Interviewer: The target is antibiotic biosynthesis monooxygenase from Actinomycetes: MTHGLVMDVPAPIEFYDAVHAEVARRSTGGIDGMLLHVGRPTTTGFQVLEIWESKEKCDRFFAEVVGPATASVSGGQAAPGQPVVEEFVPRGLVVPSAAIAF

The starting minibinder is: SFFSSSSPREQLYAKIIVDFVSDDPDFFLEMLKFLKNGGSEEELFKILKEKLIKLLKEKGIELSEKEIDKVAEFLVNFYVFMAAMPYGVNPSRQ

Here is the predicted structure of the unmutated complex.
């Protein structure tokens, strides 16, 4: 089942940029099951929106890539605050330039 | 790193933590599920410390007991941070 998440992280946008770059470096062969990733700054840090083909593929990627990438960037330290996450089942996604519509 | 000092000792701790997190993705997910299901940080500390000691022995890294406890505390804090992210729990398809 298609899986969506919105995550608010209380860390500087520069932390998002560093983790994003590290994830990209680790993912030159593609990211199985990712349909969309959007990061943006917020007043308290940054926000991530992702859409996945399944939660299982999302969980695998985070365990194999995002966890290690985050640890590498943070030096094994946690951000000073807790991320806040909402999970959802998307009702639709349309990205015409990528031939994605549902 | 964004959240750590650059001292040589702290760089060693960071390397150990990165290796620990990278070594076993299935264990990483299992611990996130443990936390999301109401598992305690105290119990997590005991679990992570035991696995850390095994990793240190395998890699031939010598740390004092005080240093092992410090790295295990960093690991707990990192896992708690990552557990706030949406991993390790599959909703029902009902």
């Amino acid at each position: 089942m298609t899986h969506g998440l919105v995550m608010d992280v209380p860390a500087p946008i520069e932390f998002y940029d560093a983790v994003h770059a590290e994830v990209a470096r680790r993912s030159t062969g593609g990211i199985d099951g990712m349909l969309l990733h959007v990061g943006r700054p917020t007043t308290t840090g940054f926000q991530v929106l992702e859409i996945w083909e399944s939660k299982e593929k999302c969980d695998r990627f985070f365990a194999e890539v995002v966890g290690p990438a985050t640890a590498s960037v943070s030096g094994g330290q946690a951000a000073p605050g807790q991320p806040v996450v909402e999970e959802f089942v998307p009702r639709g996604l349309v990205v015409p330039s990528a031939a994605i519509a549902f | 790193s964004f959240f750590s000092s650059s001292s040589p000792r702290e760089q060693l701790y960071a390397k150990i933590i990165v290796d620990f997190v990278s070594d076993d993705p299935d264990f990483f997910l299992e611990m996130l599920k443990f936390l999301k299901n109401g598992g305690s940080e105290e119990e997590l500390f005991k679990i992570l410390k035991e696995k850390l000691i095994k990793l240190l022995k395998e890699k031939g890294i010598e740390l004092s007991e005080k240093e092992i406890d410090k790295v295990a505390e960093f690991l707990v804090n990192f896992y708690v941070f990552m557990a706030a992210m949406p991993y390790g729990v599959n909703p029902s398809r009902q």

Designer: Every structure and binding effect here is computed, not measured.

Interviewer: The first round is p.Ser22Glu/p.Phe78Leu/p.Arg93Ser. Binder Ser22 touches target Pro68, Phe78 touches target Thr70, Ala71 and Gly76, and Arg93 has no steady partner. How does affinity compare?

Designer: Predicted affinity is lower, so the start remains the current lead. Glu22 gains a salt bridge to target Arg26, but Leu78 loses Gly76. Lost aromatic packing may outweigh the bridge.

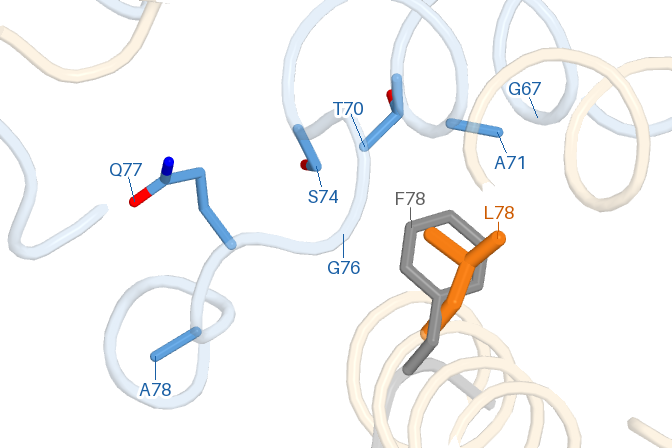
p.Phe78Leu near target Thr70, Ala71 and Gly76, with the old side chain gray, the new orange and the target blue. Here and below, any dashes link polar atoms that lie close in one sampled model; the text counts only contacts that most of the models share.

Interviewer: What does p.Phe2Val/p.Val21Leu/p.Pro25Val do? Binder Phe2 lies against target Glu14, Phe15, Ala18 and Val73, while Val21 and Pro25 line the target's Ala63–Ala71 stretch.

Designer: It greatly loosens the predicted interaction. No reliable pose emerges, so contacts cannot explain why.

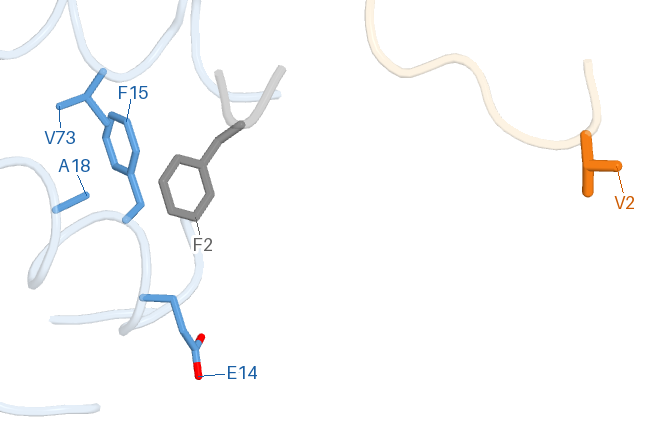
p.Phe2Val, overlaid on the earlier pose, near target Phe15 and Val73.

Interviewer: Can p.Phe2Val/p.Phe81Val/p.Asn90Gln out-bind the current lead? Binder Phe81, in helix 4, touches target Ala78, Ala79 and Pro83; Asn90 lacks a partner.

Designer: No, it is predicted to fall far short. Val2 disengages and Val81 keeps only Pro83, suggesting that valine lacks the reach.

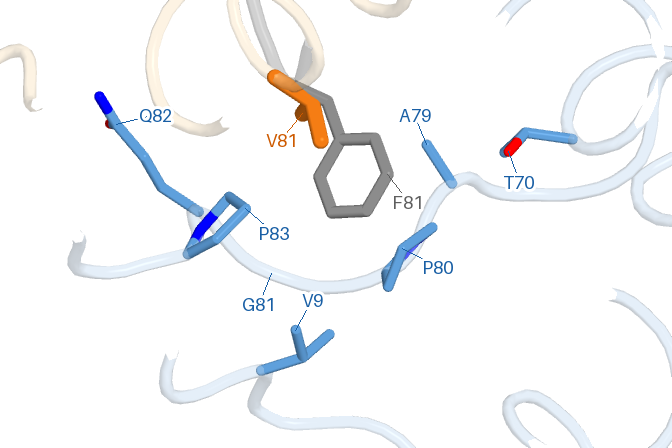
p.Phe81Val near target Ala79 and Pro83.

Interviewer: Does p.Asp69Asn/p.Ala84Pro/p.Tyr87Phe enhance binding? Binder Asp69 makes no lasting contact, Ala84 meets target Pro83, and Tyr87 meets target Phe62.

Designer: Yes, predicted binding improves, and all three carry forward. Asn69 stays unengaged, Pro84 keeps Pro83, and Phe87 adds target Ala63. Proline may stiffen the helix end, and losing the hydroxyl may suit this nonpolar patch.

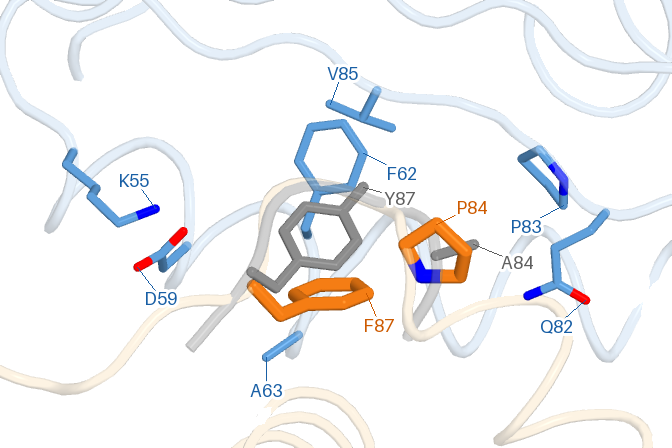
p.Tyr87Phe and p.Ala84Pro near target Phe62, Ala63 and Pro83.

Interviewer: Imagine only p.Ile17Leu, where binder helix 1 touches target Gly76. How would affinity compare?

Designer: Computed affinity is comparable, so Ile17 stays. Leucine touches target Ala71 instead, apparently an even trade.

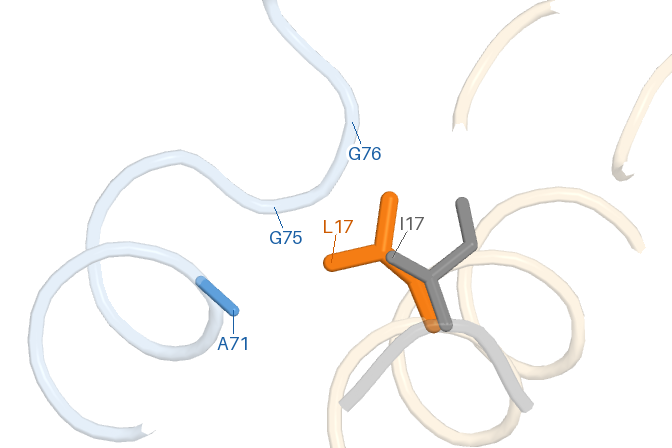
p.Ile17Leu near target Ala71 and Gly76.

Interviewer: What does p.Phe81Asp do, replacing the ring against target Ala78, Ala79 and Pro83?

Designer: The modelled interaction loosens sharply, with no dependable pose. Burying a charge among nonpolar residues is probably costly.

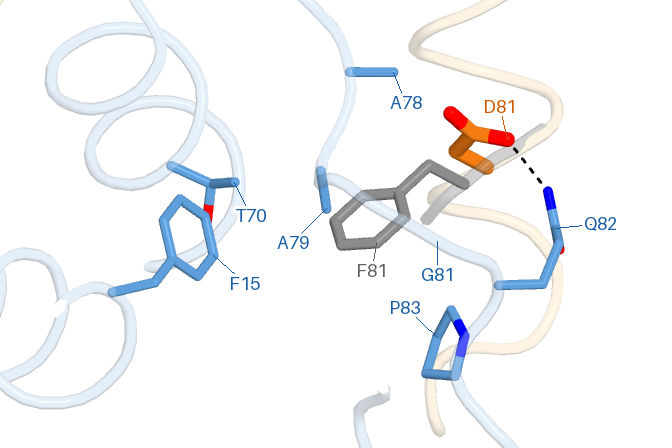
p.Phe81Asp near target Ala78, Ala79 and Pro83.

Interviewer: Can p.Ser1Pro/p.Phe2Leu/p.Ala14Arg beat the current lead? Binder Ser1 and Ala14 contact target Gly75; Phe2 touches target Glu14, Phe15 and Val73.

Designer: No, the prediction is a tie, so nothing is kept. Pro1 and Leu2 disengage, while Arg14 hydrogen-bonds to Gly75's backbone, perhaps compensating.

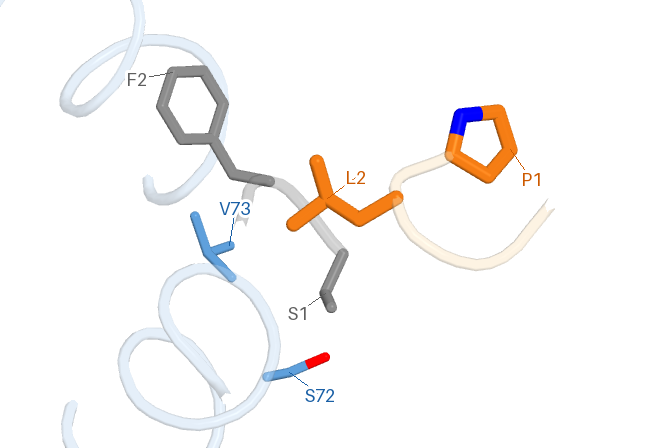
p.Phe2Leu and p.Ser1Pro near target Ser72 and Val73, with the old binder overlaid on the new pose.

Interviewer: Does p.Phe78Val enhance binding? That helix 4 ring covers target Thr70, Ala71 and Gly76.

Designer: No, predicted binding drops steeply, and the pose is uncertain. Valine is probably too short to fill the ring's space.

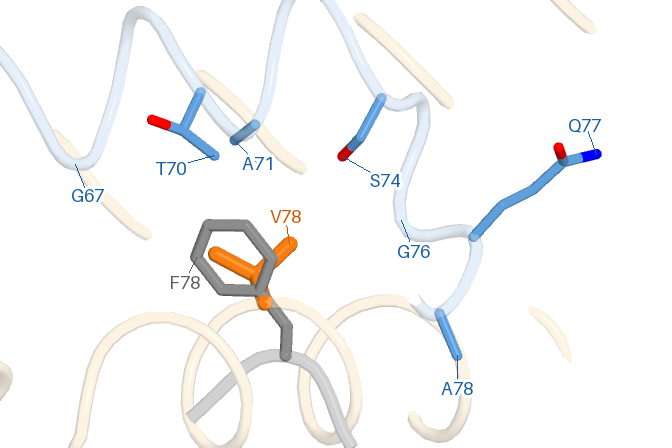
p.Phe78Val near target Thr70, Ala71 and Gly76.

Interviewer: How would p.Ser1Asp/p.Phe28Leu/p.Phe78Ile compare? Besides that ring, it replaces binder Ser1, bonded to target Gly75, and Phe28, against target Ala63 and Gly67.

Designer: Expected affinity is much lower. The pose shifts, Asp1 disengages, Leu28 keeps only Ala63 and Ile78 only Ala71. Small target residues may need broad rings to cover them.

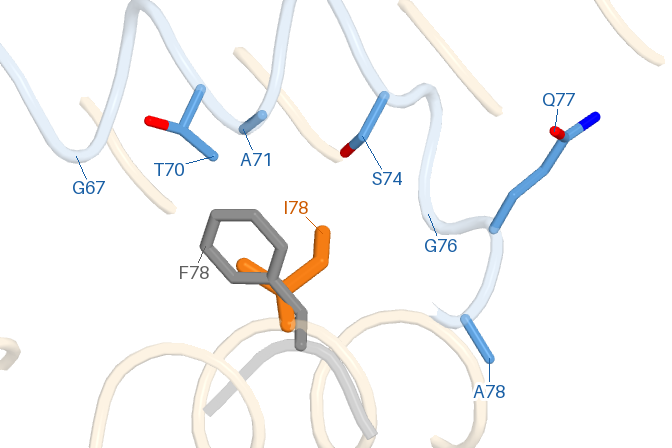
p.Phe78Ile near target Thr70 and Ala71.

Interviewer: What does p.Leu29Lys do, where binder helix 2 meets target Ala63?

Designer: It greatly loosens the predicted interaction. Lysine still touches Ala63, so contacts don't explain it; a charge near target Arg60 might be unwelcome.

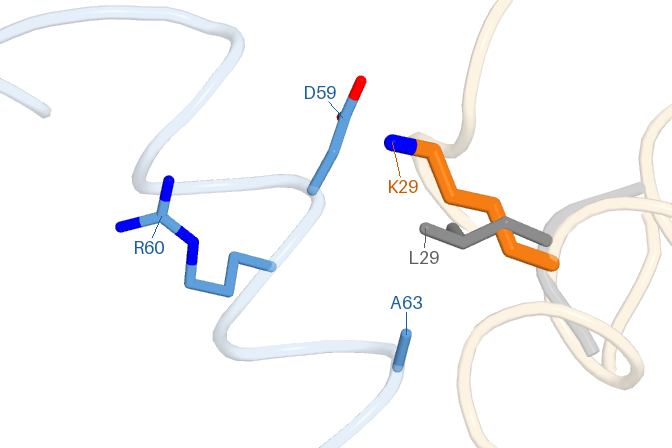
p.Leu29Lys near target Asp59, Arg60 and Ala63.

Interviewer: Can p.Ser6Leu out-bind the current lead? This binder loop serine has no steady partner.

Designer: Yes, it is predicted to, and it carries forward. Leucine has no steady partner either, leaving the gain unexplained.

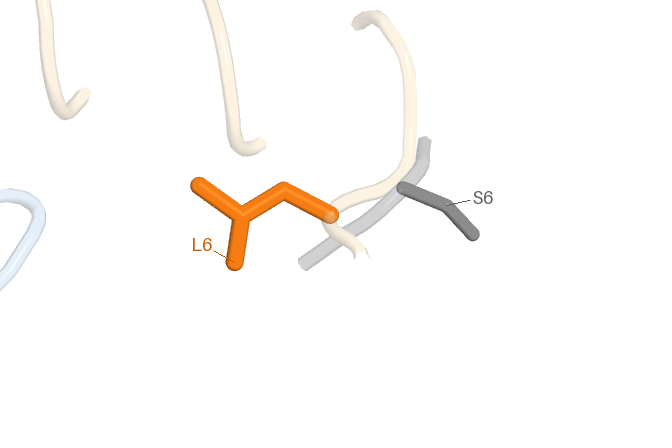
p.Ser6Leu, with no target residue close enough to draw.

Interviewer: Does p.Ser1Asn/p.Phe78Met/p.Asn90Gln enhance binding? Binder Ser1 grazes target Val73–Gly75, Phe78 covers target Thr70 and Ala71, and Asn90 is unengaged.

Designer: No, computed binding is much reduced. Asn1 and Gln90 lack partners, and Met78 trades Thr70 for target Gly76 and Gln77. A flexible chain may substitute poorly for a rigid ring.

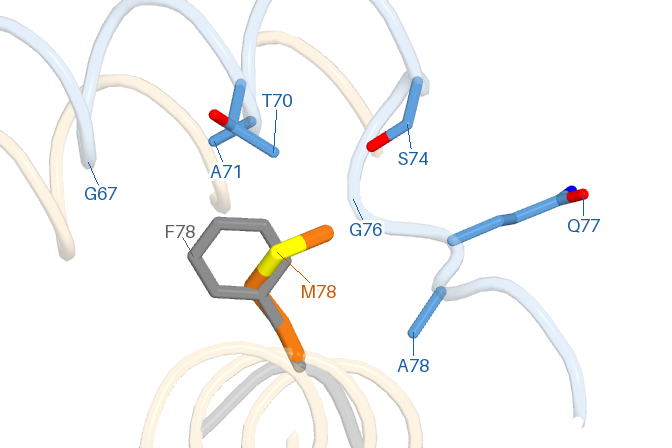
p.Phe78Met near target Thr70, Gly76 and Gln77.

Interviewer: Imagine p.Phe3Tyr/p.Val21Leu/p.Met82Leu. Binder Phe3 touches target Ser74 and Gln77; Val21, target Gly67 and Pro68; Met82, target Phe62 and Thr70. How would affinity compare?

Designer: Predicted affinity is far lower. The binder shifts, Leu21 keeps only Pro68, and Tyr3 and Leu82 merely brush the target. Shape probably matters, though no single mutation can be blamed.

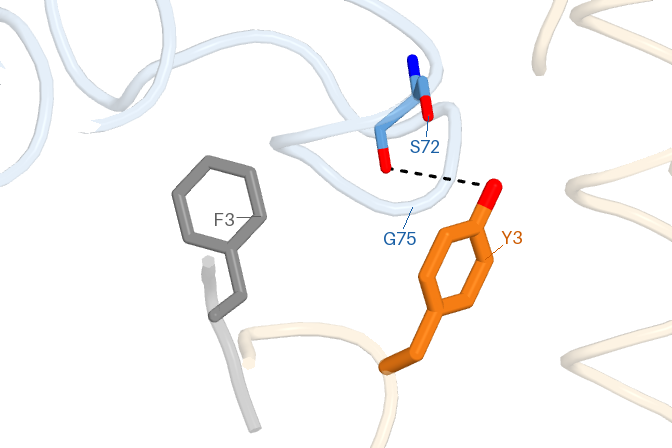
p.Phe3Tyr near target Ser72 and Gly75, with the old binder overlaid on the new pose.

Interviewer: What does p.Phe74Asn do? This helix 4 ring only skims target Gly76.

Designer: It tightens the modelled interaction and is kept. Asparagine also just skims Gly76, so contacts give no explanation; a polar residue may suit this rim position.

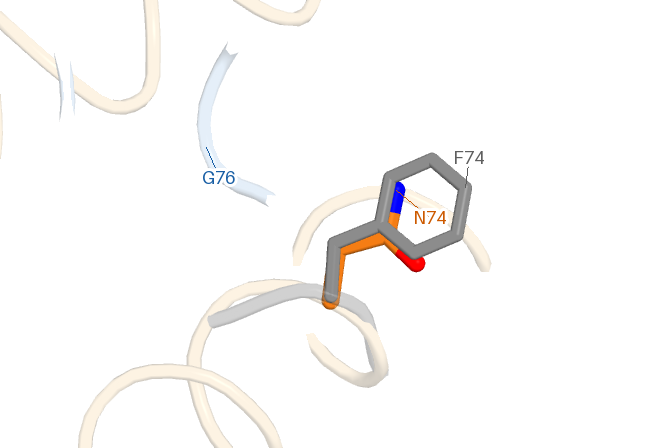
p.Phe74Asn near target Gly76.

Interviewer: Can p.Val18Ile/p.Phe28Ile/p.Phe78Met beat the current lead? Binder Val18 touches target Ala71 and Ser72; the two rings cover target Ala63, Gly67, Thr70 and Ala71.

Designer: No, it falls far short in the prediction. Ile18 keeps its partners, but Ile28 loses Gly67 and Met78 loses Thr70, again suggesting that the rings fit better.

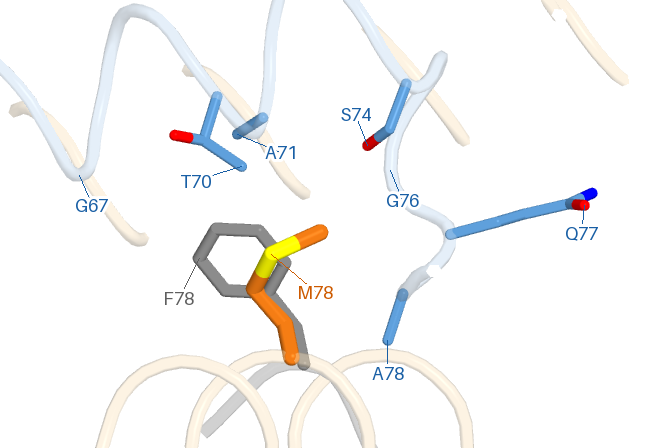
p.Phe78Met near target Gly67, Thr70 and Ala71.

Interviewer: Does p.Phe3Val/p.Ser22Gln/p.Phe78Ile enhance binding? Binder Phe3 now touches target Phe15, Ser74 and Ala79; Ser22, target Pro68; Phe78, target Thr70 and Ala71.

Designer: No, predicted binding falls sharply. The pose shifts, Val3 disengages and Ile78 reaches only Ser74. Gln22 hydrogen-bonds to target Arg26, apparently too little to offset the lost packing.

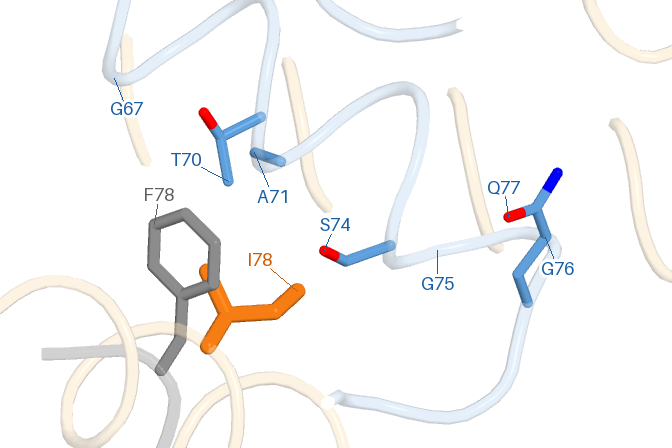
p.Phe78Ile near target Thr70, Ala71 and Ser74.

Interviewer: How would p.Ile17Met/p.Val18Ser/p.Val21Ile compare? In binder helix 1, Ile17 touches target Gly76; Val18, target Ala71 and Ser72; Val21, target Gly67 and Pro68.

Designer: Computed affinity is higher, making this the current lead. In a shifted pose, Met17 meets target Gly75, Ile21 keeps its partners, and Ser18 hydrogen-bonds to target Arg26 and Pro68's backbone. Those bonds may help, though their effect isn't isolated.

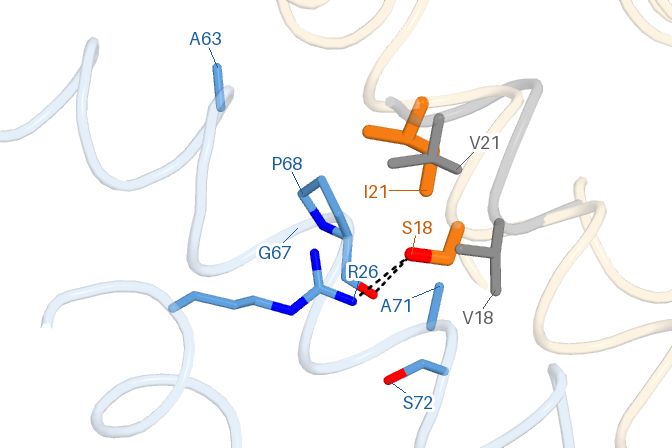
p.Val18Ser and p.Val21Ile near target Arg26, Gly67 and Pro68.

Interviewer: What does p.Ser18Val/p.Ile21Val/p.Asn69Asp do? Binder Ser18 makes those bonds, Ile21 covers target Gly67 and Pro68, and Asn69 is unengaged.

Designer: It greatly loosens the predicted interaction. Val18 touches target Ala71 and Ser72 but loses both bonds, Val21 keeps its partners, and Asp69 has none. That supports a role for serine without proving it.

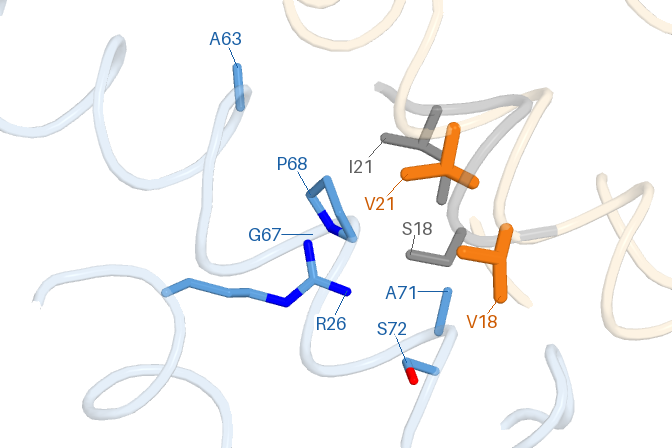
p.Ser18Val and p.Ile21Val near target Arg26, Pro68 and Ser72.

Interviewer: Which design is best overall?

Designer: The one carrying p.Ser6Leu/p.Ile17Met/p.Val18Ser/p.Val21Ile/p.Asp69Asn/p.Phe74Asn/p.Ala84Pro/p.Tyr87Phe. Its interface is confidently modelled, and it is predicted to bind far better than the start: SFFSSLSPREQLYAKIMSDFISDDPDFFLEMLKFLKNGGSEEELFKILKEKLIKLLKEKGIELSEKEINKVAENLVNFYVFMAPMPFGVNPSRQ

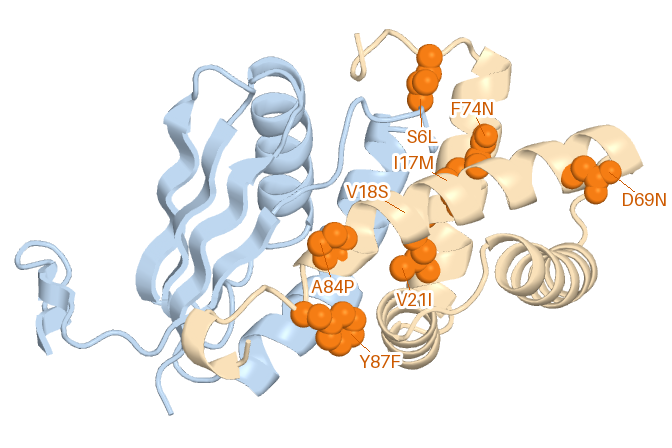
The final complex, target pale blue and binder pale orange, with mutated side chains as orange spheres.

Interviewer: What does this target want from a binder?

Designer: The predictions favor broad nonpolar side chains against the target's helical Phe62–Ala71 stretch and the loop around its Pro83. Binder Phe78, Phe81 and Leu29 have the clearest support, from single mutations. Evidence for binder Phe2, Phe3, Phe28 and Met82 comes only from combinations, and one variant lacking Phe2 ties.

Around that core, they favor small polar residues: binder Ser18 facing target Arg26, alongside binder Met17 and Ile21, and binder Asn74, which ends up hydrogen-bonded to target Gly75's backbone. Binder Asn69, Pro84 and Phe87 are favored as a group, and Leu6 on its own.

They argue against aliphatic replacements at binder position 78, aspartate at 81, lysine at 29, and giving up aromatic packing for a polar contact at 22.